Designing a minibinder against a SUKH-3 immunity protein

The target is the SUKH-3 immunity protein of a Streptomycetaceae toxin-antitoxin system: MSDRAQYTAALRQVADWLDANPHCNLPVVQGLHVPLHTNAAVREFAQQLGLETDADAEGNLSINVPFGPINYHAYGYVNFDDHCAATEERNARRWADKNGLQITAGTDG

The starting design is a 90-residue minibinder: GSASYILNFEGDPEAKRAWELFQEVLEKWKELYHNRDKASKEELKELKEKLKKFLGTISEDSEDYLFYLEVRSFIGDVAEKRFGDENFLN

Predicted structure:
């Protein structure tokens, strides 16, 4: 069974489980986040689906494919290195907070 | 120059290992991203193996696991585009 087939089967199982257990709350995060990594990939995907792209203030592109309350959100980056730098800073701050540590920013010329 | 973050993990070698693995994954991912059109299967396998070690150091809290999934998605996308391998992640 391919990775795609395993994923779609799991989604069907979750839907059946939620139907069978009406006292369980629905997930609060209802977006399906799909990193496409580049704006070019987002444009190509949007063209294949006949959809328009959205751009944020930095020019990062995304598309949104709604399935009722669930949104399939595919996105890219203008600048991958900036994305990685933001990821590293966010994780450093989170790890410092989680472990009661202080962040020291090192300079590397 | 670039900034780097130094975290002091006093008496917590497990946290230090997890942080170091995160940094290793991030750096390897950056390298492969910039060479993705020429990436070999062996280079993708190397990143996949580092990512597997990183997964073993995290709980499924939303932030660490989201980073894992993002890198995993990149590996799969490159393998499919470069080699037509839809099962590289298995």
């Amino acid at each position: 069974m391919s990775d795609r087939a395993q994923y779609t089967a799991a989604l069907r199982q979750v839907a059946d489980w939620l139907d069978a257990n009406p006292h369980c709350n629905l997930p609060v995060v209802q977006g399906l986040h799909v990193p496409l990594h580049t704006n070019a990939a987002v444009r190509e995907f949007a063209q294949q689906l006949g959809l328009e792209t959205d751009a944020d203030a930095e020019g990062n592109l995304s598309i949104n494919v709604p399935f009722g309350p669930i949104n399939y959100h595919a996105y890219g980056y203008v600048n991958f290195d900036d994305h990685c730098a933001a990821t590293e800073e966010r994780n450093a701050r989170r790890w410092a907070d989680k472990n009661g540590l202080q962040i020291t920013a090192g300079t590397d010329g | 120059g670039s900034a780097s973050y130094i975290l002091n993990f006093e008496g917590d070698p497990e946290a230090k290992r997890a942080w170091e693995l995160f940094q290793e994954v991030l750096e390897k991912w950056k390298e492969l991203y910039h060479n993705r059109d020429k990436a070999s299967k062996e280079e993708l396998k190397e990143l996949k193996e580092k990512l597997k070690k990183f997964l073993g150091t995290i709980s499924e809290d939303s932030e660490d696991y989201l980073f894992y999934l993002e890198v995993r998605s990149f590996i799969g996308d490159v393998a499919e585009k470069r080699f037509g391998d839809e099962n590289f992640l298995n």

The site has three parts. The binder's first strand pairs with target Thr104 and Gly106. Its first helix lies along the target helix running from Phe80 to Asn99. Its third helix reaches target Pro35, His37, Tyr77 and Arg94. All structures and binding outcomes here are computational predictions, and none has been measured.

Each trial modifies the working design, meaning the best one so far. Substitutions are always in the binder, and target residues are labelled as such.

1. The variant with Ala3→Ile and Glu70→Asp should, by prediction, bind about as well as the working design. Ile3, like alanine, only grazes the target. The shorter Asp70 stays against target Pro35 but trades hydrogen bonds with target Tyr77 and His83 for one with target Tyr75, possibly an even exchange. Neither substitution is kept.

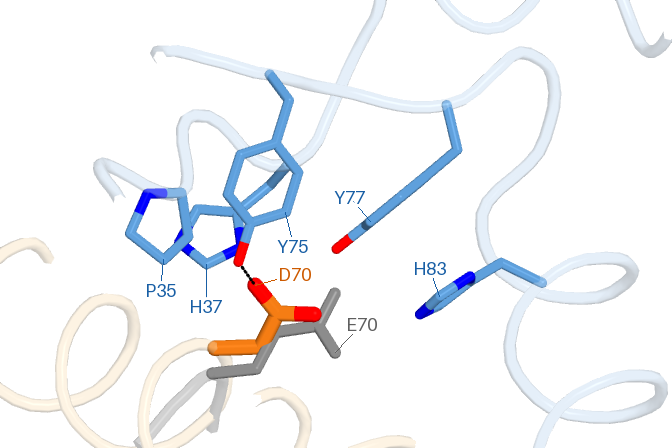
Glu70→Asp near target Pro35, Tyr75, Tyr77 and His83, with the old side chain gray, the new one orange and target residues blue. The close-ups each come from a single predicted structure, whose polar contacts are dashed; the text goes by what most predictions agree on, which may be fewer bonds.

2. Per the model, Ile6→Asp probably leaves recognition of the target intact. The backbone hydrogen bonds from position 6 to target Thr104 and from Ser4 to target Gly106 disappear, while binder Ala15 settles against target Trp95. The interface seems to tolerate looser strand pairing. Ile6 stays.

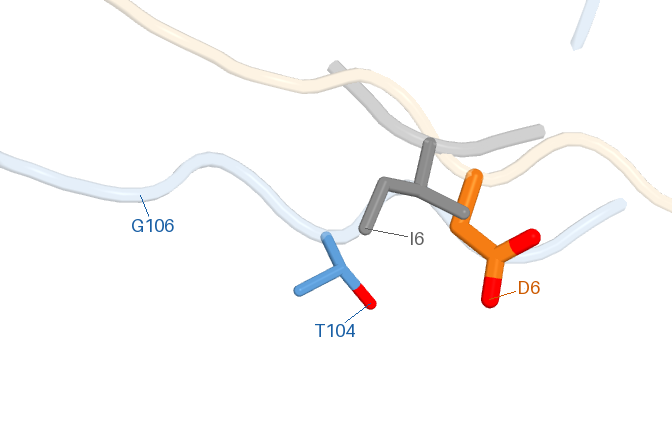
Ile6→Asp beside target Thr104 and Gly106.

3. For Phe9→Ile, computed binding is equivalent to that of the working design. Isoleucine rests against target Trp95 and Leu101 just as phenylalanine does, suggesting that this hydrophobic contact needs no aromatic ring. The substitution is not adopted.

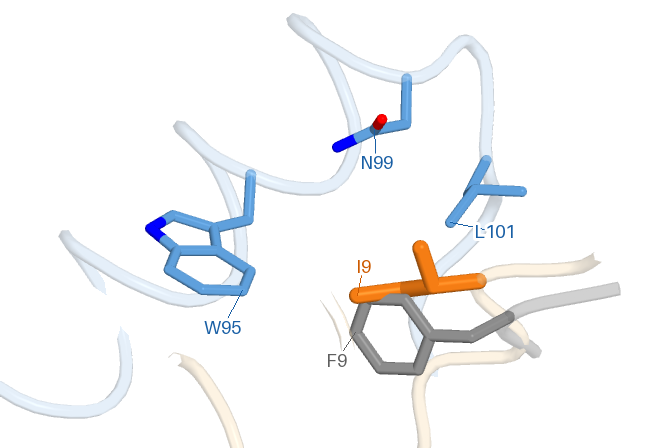
Phe9→Ile with target Trp95, Asn99 and Leu101.

4. Under Ile6→Lys, predicted affinity holds steady. The hydrogen bond to target Thr104 persists. It is made by the backbone, which may explain why hydrophobic, acidic and basic side chains have fared alike here. The working design is unchanged.

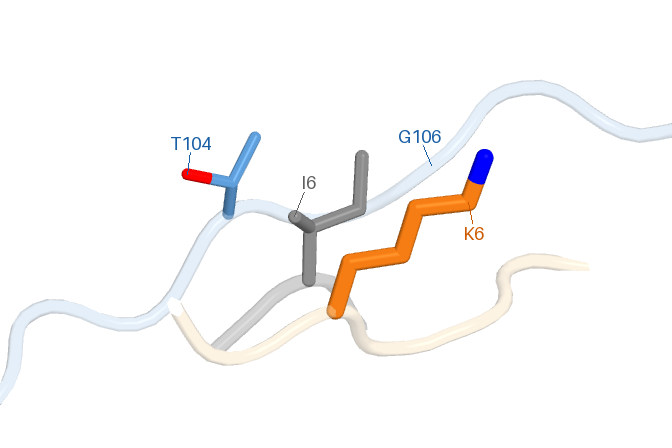
Ile6→Lys beside target Thr104 and Gly106.

5. The variant with Ile6→Arg and Leu26→Phe is expected to bind far less strongly. It cannot be placed reliably on the target, so its contacts are unknown. Leu26 normally sits against target Cys84 and Glu88, where a rigid ring may not fit. The earlier tolerance at position 6 also points to Phe26, but this trial cannot separate the two. Both are dropped.

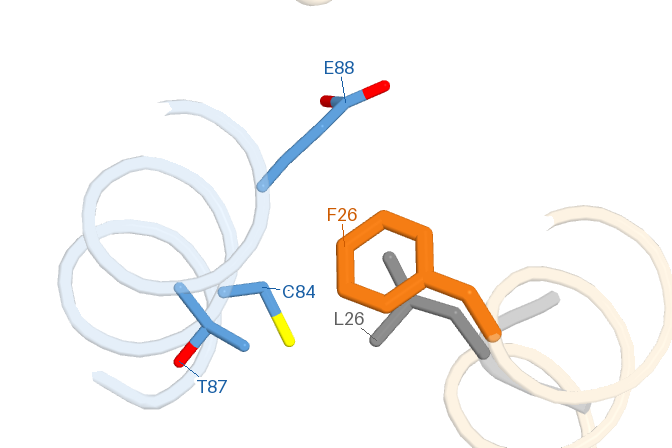
Leu26→Phe with target Cys84, Thr87 and Glu88.

6. The modelled outcome of Phe9→Val with Tyr33→Ala is a large loss of binding. No dependable arrangement of the complex emerges. Both substitutions shrink a packing side chain: Phe9 meets target Trp95 and Leu101, and Tyr33 meets target Thr38 and Phe80. Removing surface at both ends of the target helix may be too costly, though either change could dominate. Neither is kept.

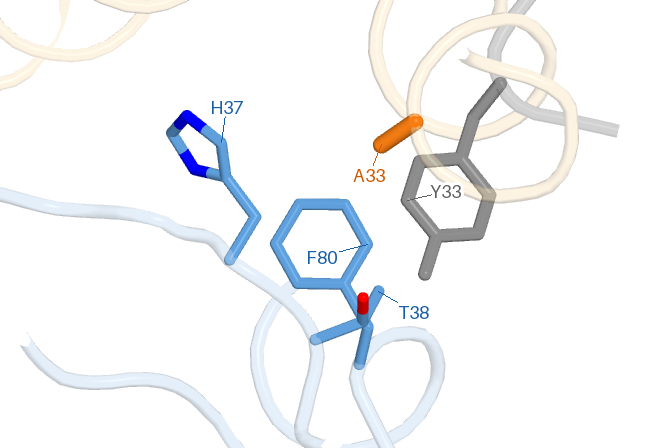
Tyr33→Ala with target His37, Thr38 and Phe80.

7. The variant with Ile6→Val and Ala18→Leu should bind as well as the working design, according to the prediction. Val6 preserves the backbone bond to target Thr104. Leu18 touches target Trp95 as alanine already does, so its extra bulk finds no new partner. The pair is set aside.

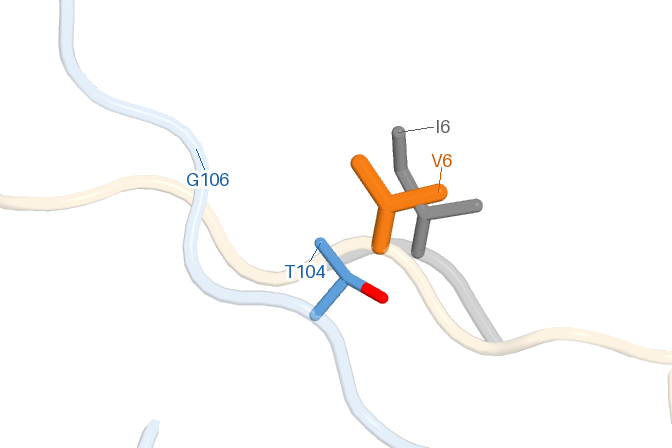
Ile6→Val beside target Thr104 and Gly106.

8. Per the model, Leu26→Met probably makes little difference to recognition. Methionine keeps the contacts with target Cys84 and Glu88 and adds target Thr87. Binder Lys30 gains a salt bridge to target Glu88, while Ser4 loses its backbone bond to target Gly106. A flexible, unbranched chain apparently fits here, but Leu26 stays.

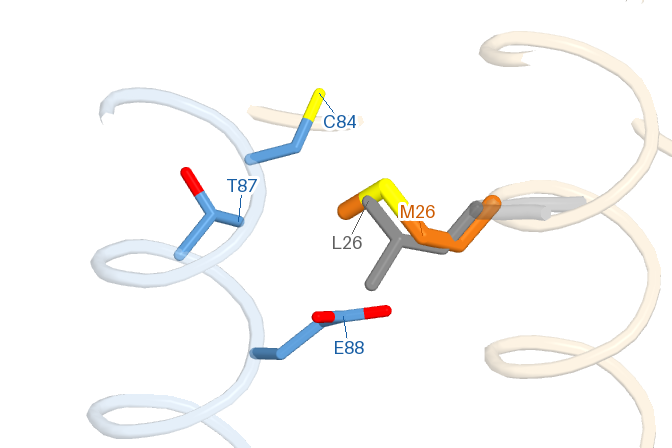
Leu26→Met with target Cys84, Thr87 and Glu88.

9. For Asn8→Asp, computed binding is better than that of the working design. Either loop residue only brushes target Leu101, so direct contact does not explain the gain. Its neighbours do pick up packing, Leu7 with target Ala92 and Phe9 with target Asn99, so the loop may sit more favorably. Asp8 is carried forward.

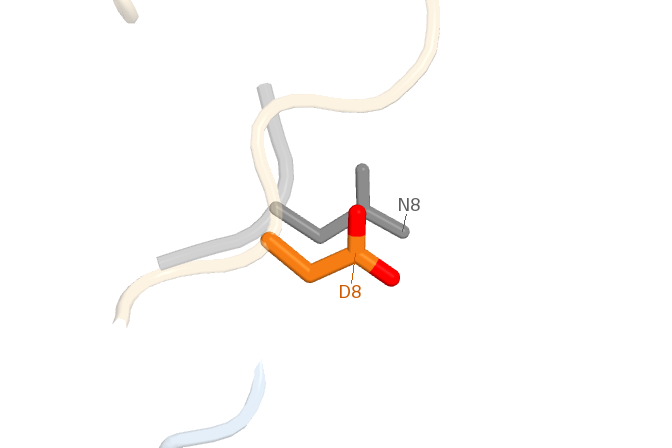
Asn8→Asp, with no target residue near enough to be drawn.

10. Under Leu66→Asp and Glu70→Asp, predicted affinity goes up. Position 66 has no consistent target contact before or after. Position 70 leaves target Pro35, Tyr77 and His83 to hydrogen-bond with target His33 and lie against target Tyr75. Elsewhere, Arg36 meets target His37, Asp64 bonds to target Asn91, and Asp77 meets target Pro35, although Asp61 loses its salt bridges to target Arg94 and Lys98, and Tyr33 leaves target Thr38. The third helix may be reseating. Asp70 brought no gain in different company in trial 1, but neither substitution is tested alone, so credit goes to the pair. Both are carried forward.

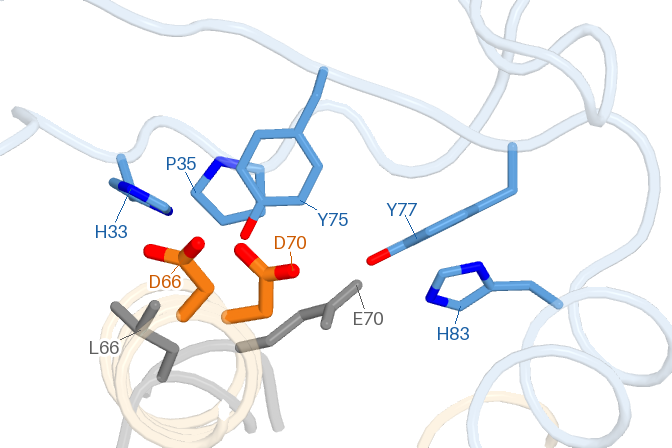
Leu66→Asp and Glu70→Asp with target His33, Pro35, Tyr75, Tyr77 and His83.

11. The variant with Tyr5→Arg and Phe22→Tyr is expected to bind less strongly. Tyr5 spans target Glu88, Glu89, Ala92, Ile103 and Ala105, whereas arginine retains only target Glu89, forming a salt bridge. Tyr22 gains a hydrogen bond to target Asn91 as binder Asp64 loses its own, and positions 22 and 67 both leave target Thr87. The new polar contacts seem not to repay the lost packing. Both substitutions are dropped.

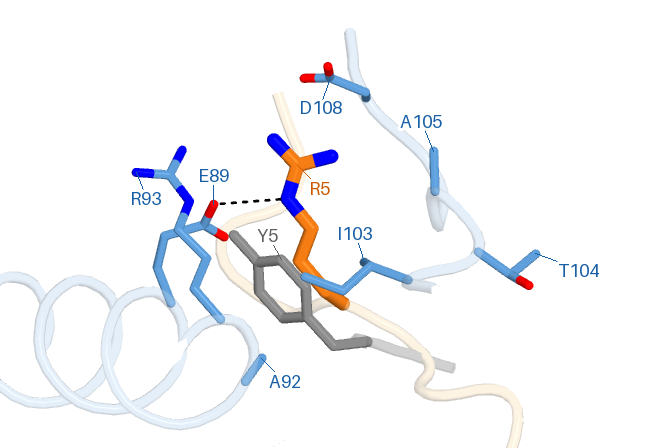
Tyr5→Arg with target Glu89, Ala92, Ile103 and Ala105.

12. The modelled outcome of Ala15→Leu with Lys30→Arg is no real change in binding. Leu15 packs against target Trp95, Asn99 and Leu101, a patch alanine scarcely reaches. Arg30 keeps lysine's contacts with target Phe80, Asp81 and Cys84 and forms a salt bridge with that aspartate. Binder Asp61 regains its salt bridges, while Asp64 loses its bond to target Asn91. The contacts do not explain why these additions bring no benefit. Neither substitution is adopted.

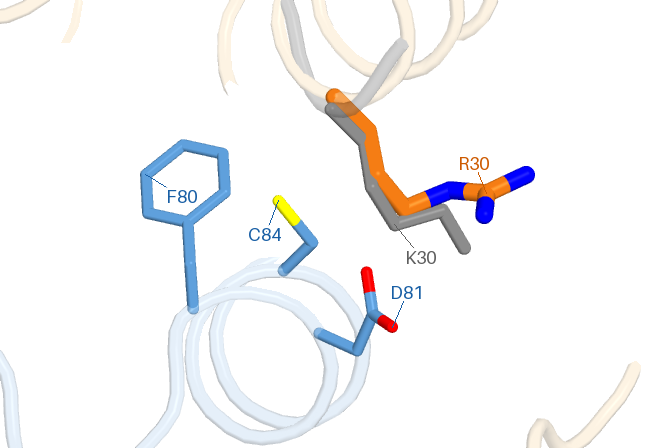
Lys30→Arg with target Phe80, Asp81 and Cys84.

13. The Leu26→Tyr variant should, by prediction, bind far less tightly than the working design. Its position on the target becomes uncertain, and this time a single substitution is responsible. Since leucine and methionine both fit against target Cys84 and Glu88, the likely trouble is a bulky, rigid ring between the two helices. Leu26 stays.

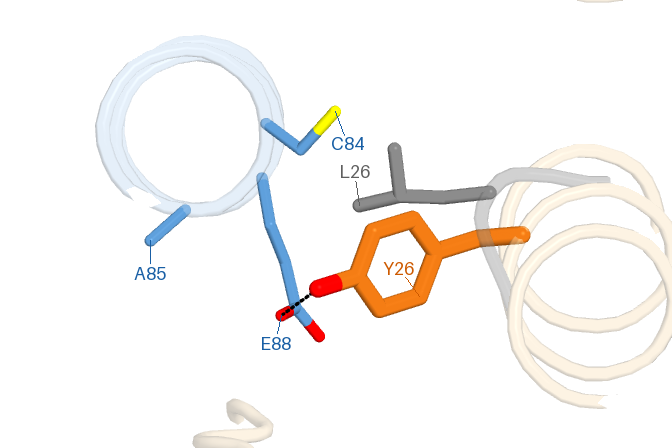
Leu26→Tyr with target Cys84, Ala85 and Glu88.

14. Per the model, Asp70→Leu probably impairs recognition severely. Leucine touches target Pro35 but gives up the hydrogen bond to target His33 and the packing against target Tyr75. Binder Tyr33 and Arg36 also lose hold of target His37, and packing gained elsewhere does not compensate. Both glutamate and aspartate form hydrogen bonds here, suggesting that this histidine- and tyrosine-rich patch prefers a polar partner. Asp70 stays.

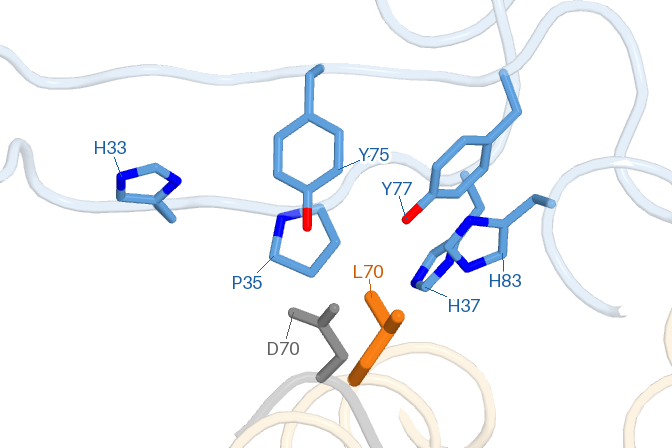
Asp70→Leu with target His33, Pro35, His37 and Tyr75.

15. For Ala15→Leu with Leu26→Tyr, computed binding is far worse than that of the working design. No trustworthy placement is found from which to read contacts. Tyr26 alone produces such a loss in trial 13, and Leu15, despite its packing in trial 12, does not rescue it. Both are dropped.

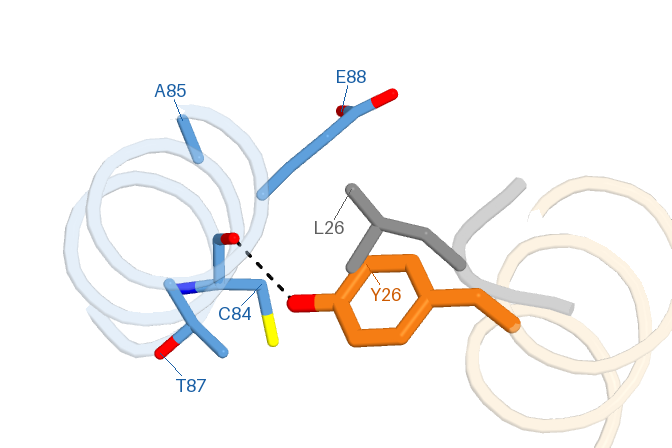
Leu26→Tyr with target Cys84, Ala85, Thr87 and Glu88.

16. Under Lys30→Leu, predicted affinity goes down sharply. Leucine still lies against target Phe80, Asp81 and Cys84, but Arg36 loses target His37 and Asp64 loses target Trp95. Local packing does not explain the drop. Because arginine is tolerated in trial 12, the missing positive charge near target Asp81 is a plausible cause. Lys30 stays.

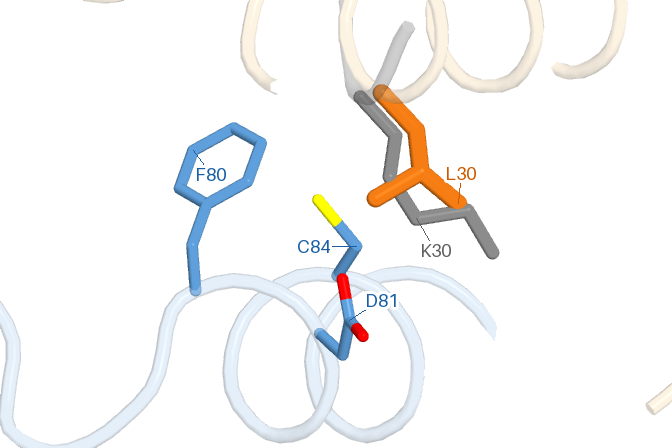
Lys30→Leu with target Phe80, Asp81 and Cys84.

17. The Trp29→Ile variant is expected to bind more strongly. Both side chains contact target Phe80, so the differences lie elsewhere. Binder Glu63 and Asp64 engage target Arg90, by packing and a salt bridge respectively, and Phe9 regains target Trp95. Meanwhile Phe22 leaves target Thr87, Leu26 leaves target Cys84, and Tyr33 loses its bond to the backbone of target His37. The smaller side chain may let the helices settle differently around target Phe80. Ile29 is carried forward.

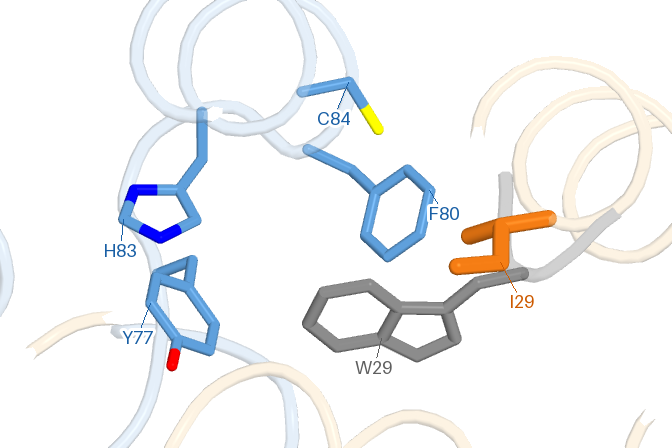
Trp29→Ile with target Tyr77, Phe80, His83 and Cys84.

The best design overall combines Asn8→Asp, Trp29→Ile, Leu66→Asp and Glu70→Asp. It is predicted to bind far better than the starting design, with a confidently modelled interface.

Final sequence: GSASYILDFEGDPEAKRAWELFQEVLEKIKELYHNRDKASKEELKELKEKLKKFLGTISEDSEDYDFYLDVRSFIGDVAEKRFGDENFLN

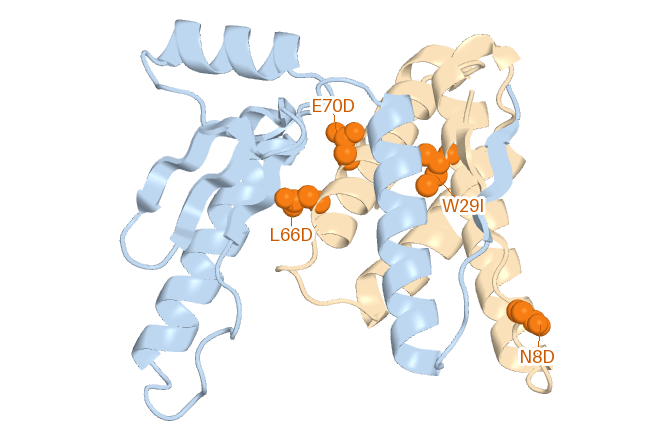
The whole final complex, with the target pale blue, the binder pale orange and the side chains that differ from the start as orange spheres.

Along the binder's first strand and loop, the predictions favor an aromatic Tyr5 bridging the target's helix and strand, aspartate at position 8, and a sizeable hydrophobic residue at position 9 against target Trp95 and Leu101. Positions 4 and 6 pair through the backbone, and position 6 accepts varied side chains.

On the first helix, Trp19, Phe22 and Tyr33 supply aromatic packing, although none is tested alone. The predictions favor leucine or methionine at position 26, isoleucine over tryptophan at 29, and a long, positively charged side chain at 30.

On the third helix, they favor acidic residues. In the final complex, Asp64 forms salt bridges with target Arg90 and Arg94, Asp66 now hydrogen-bonds to target His33 and His73, and Asp70 and Asp77 bond to target His37. Among these, binder Phe67 packs against target Tyr77, Phe80 and His83.

The predictions argue against an aromatic ring at position 26, leucine at 30 or 70, shrinking positions 9 and 33 together, and combining Arg5 with Tyr22.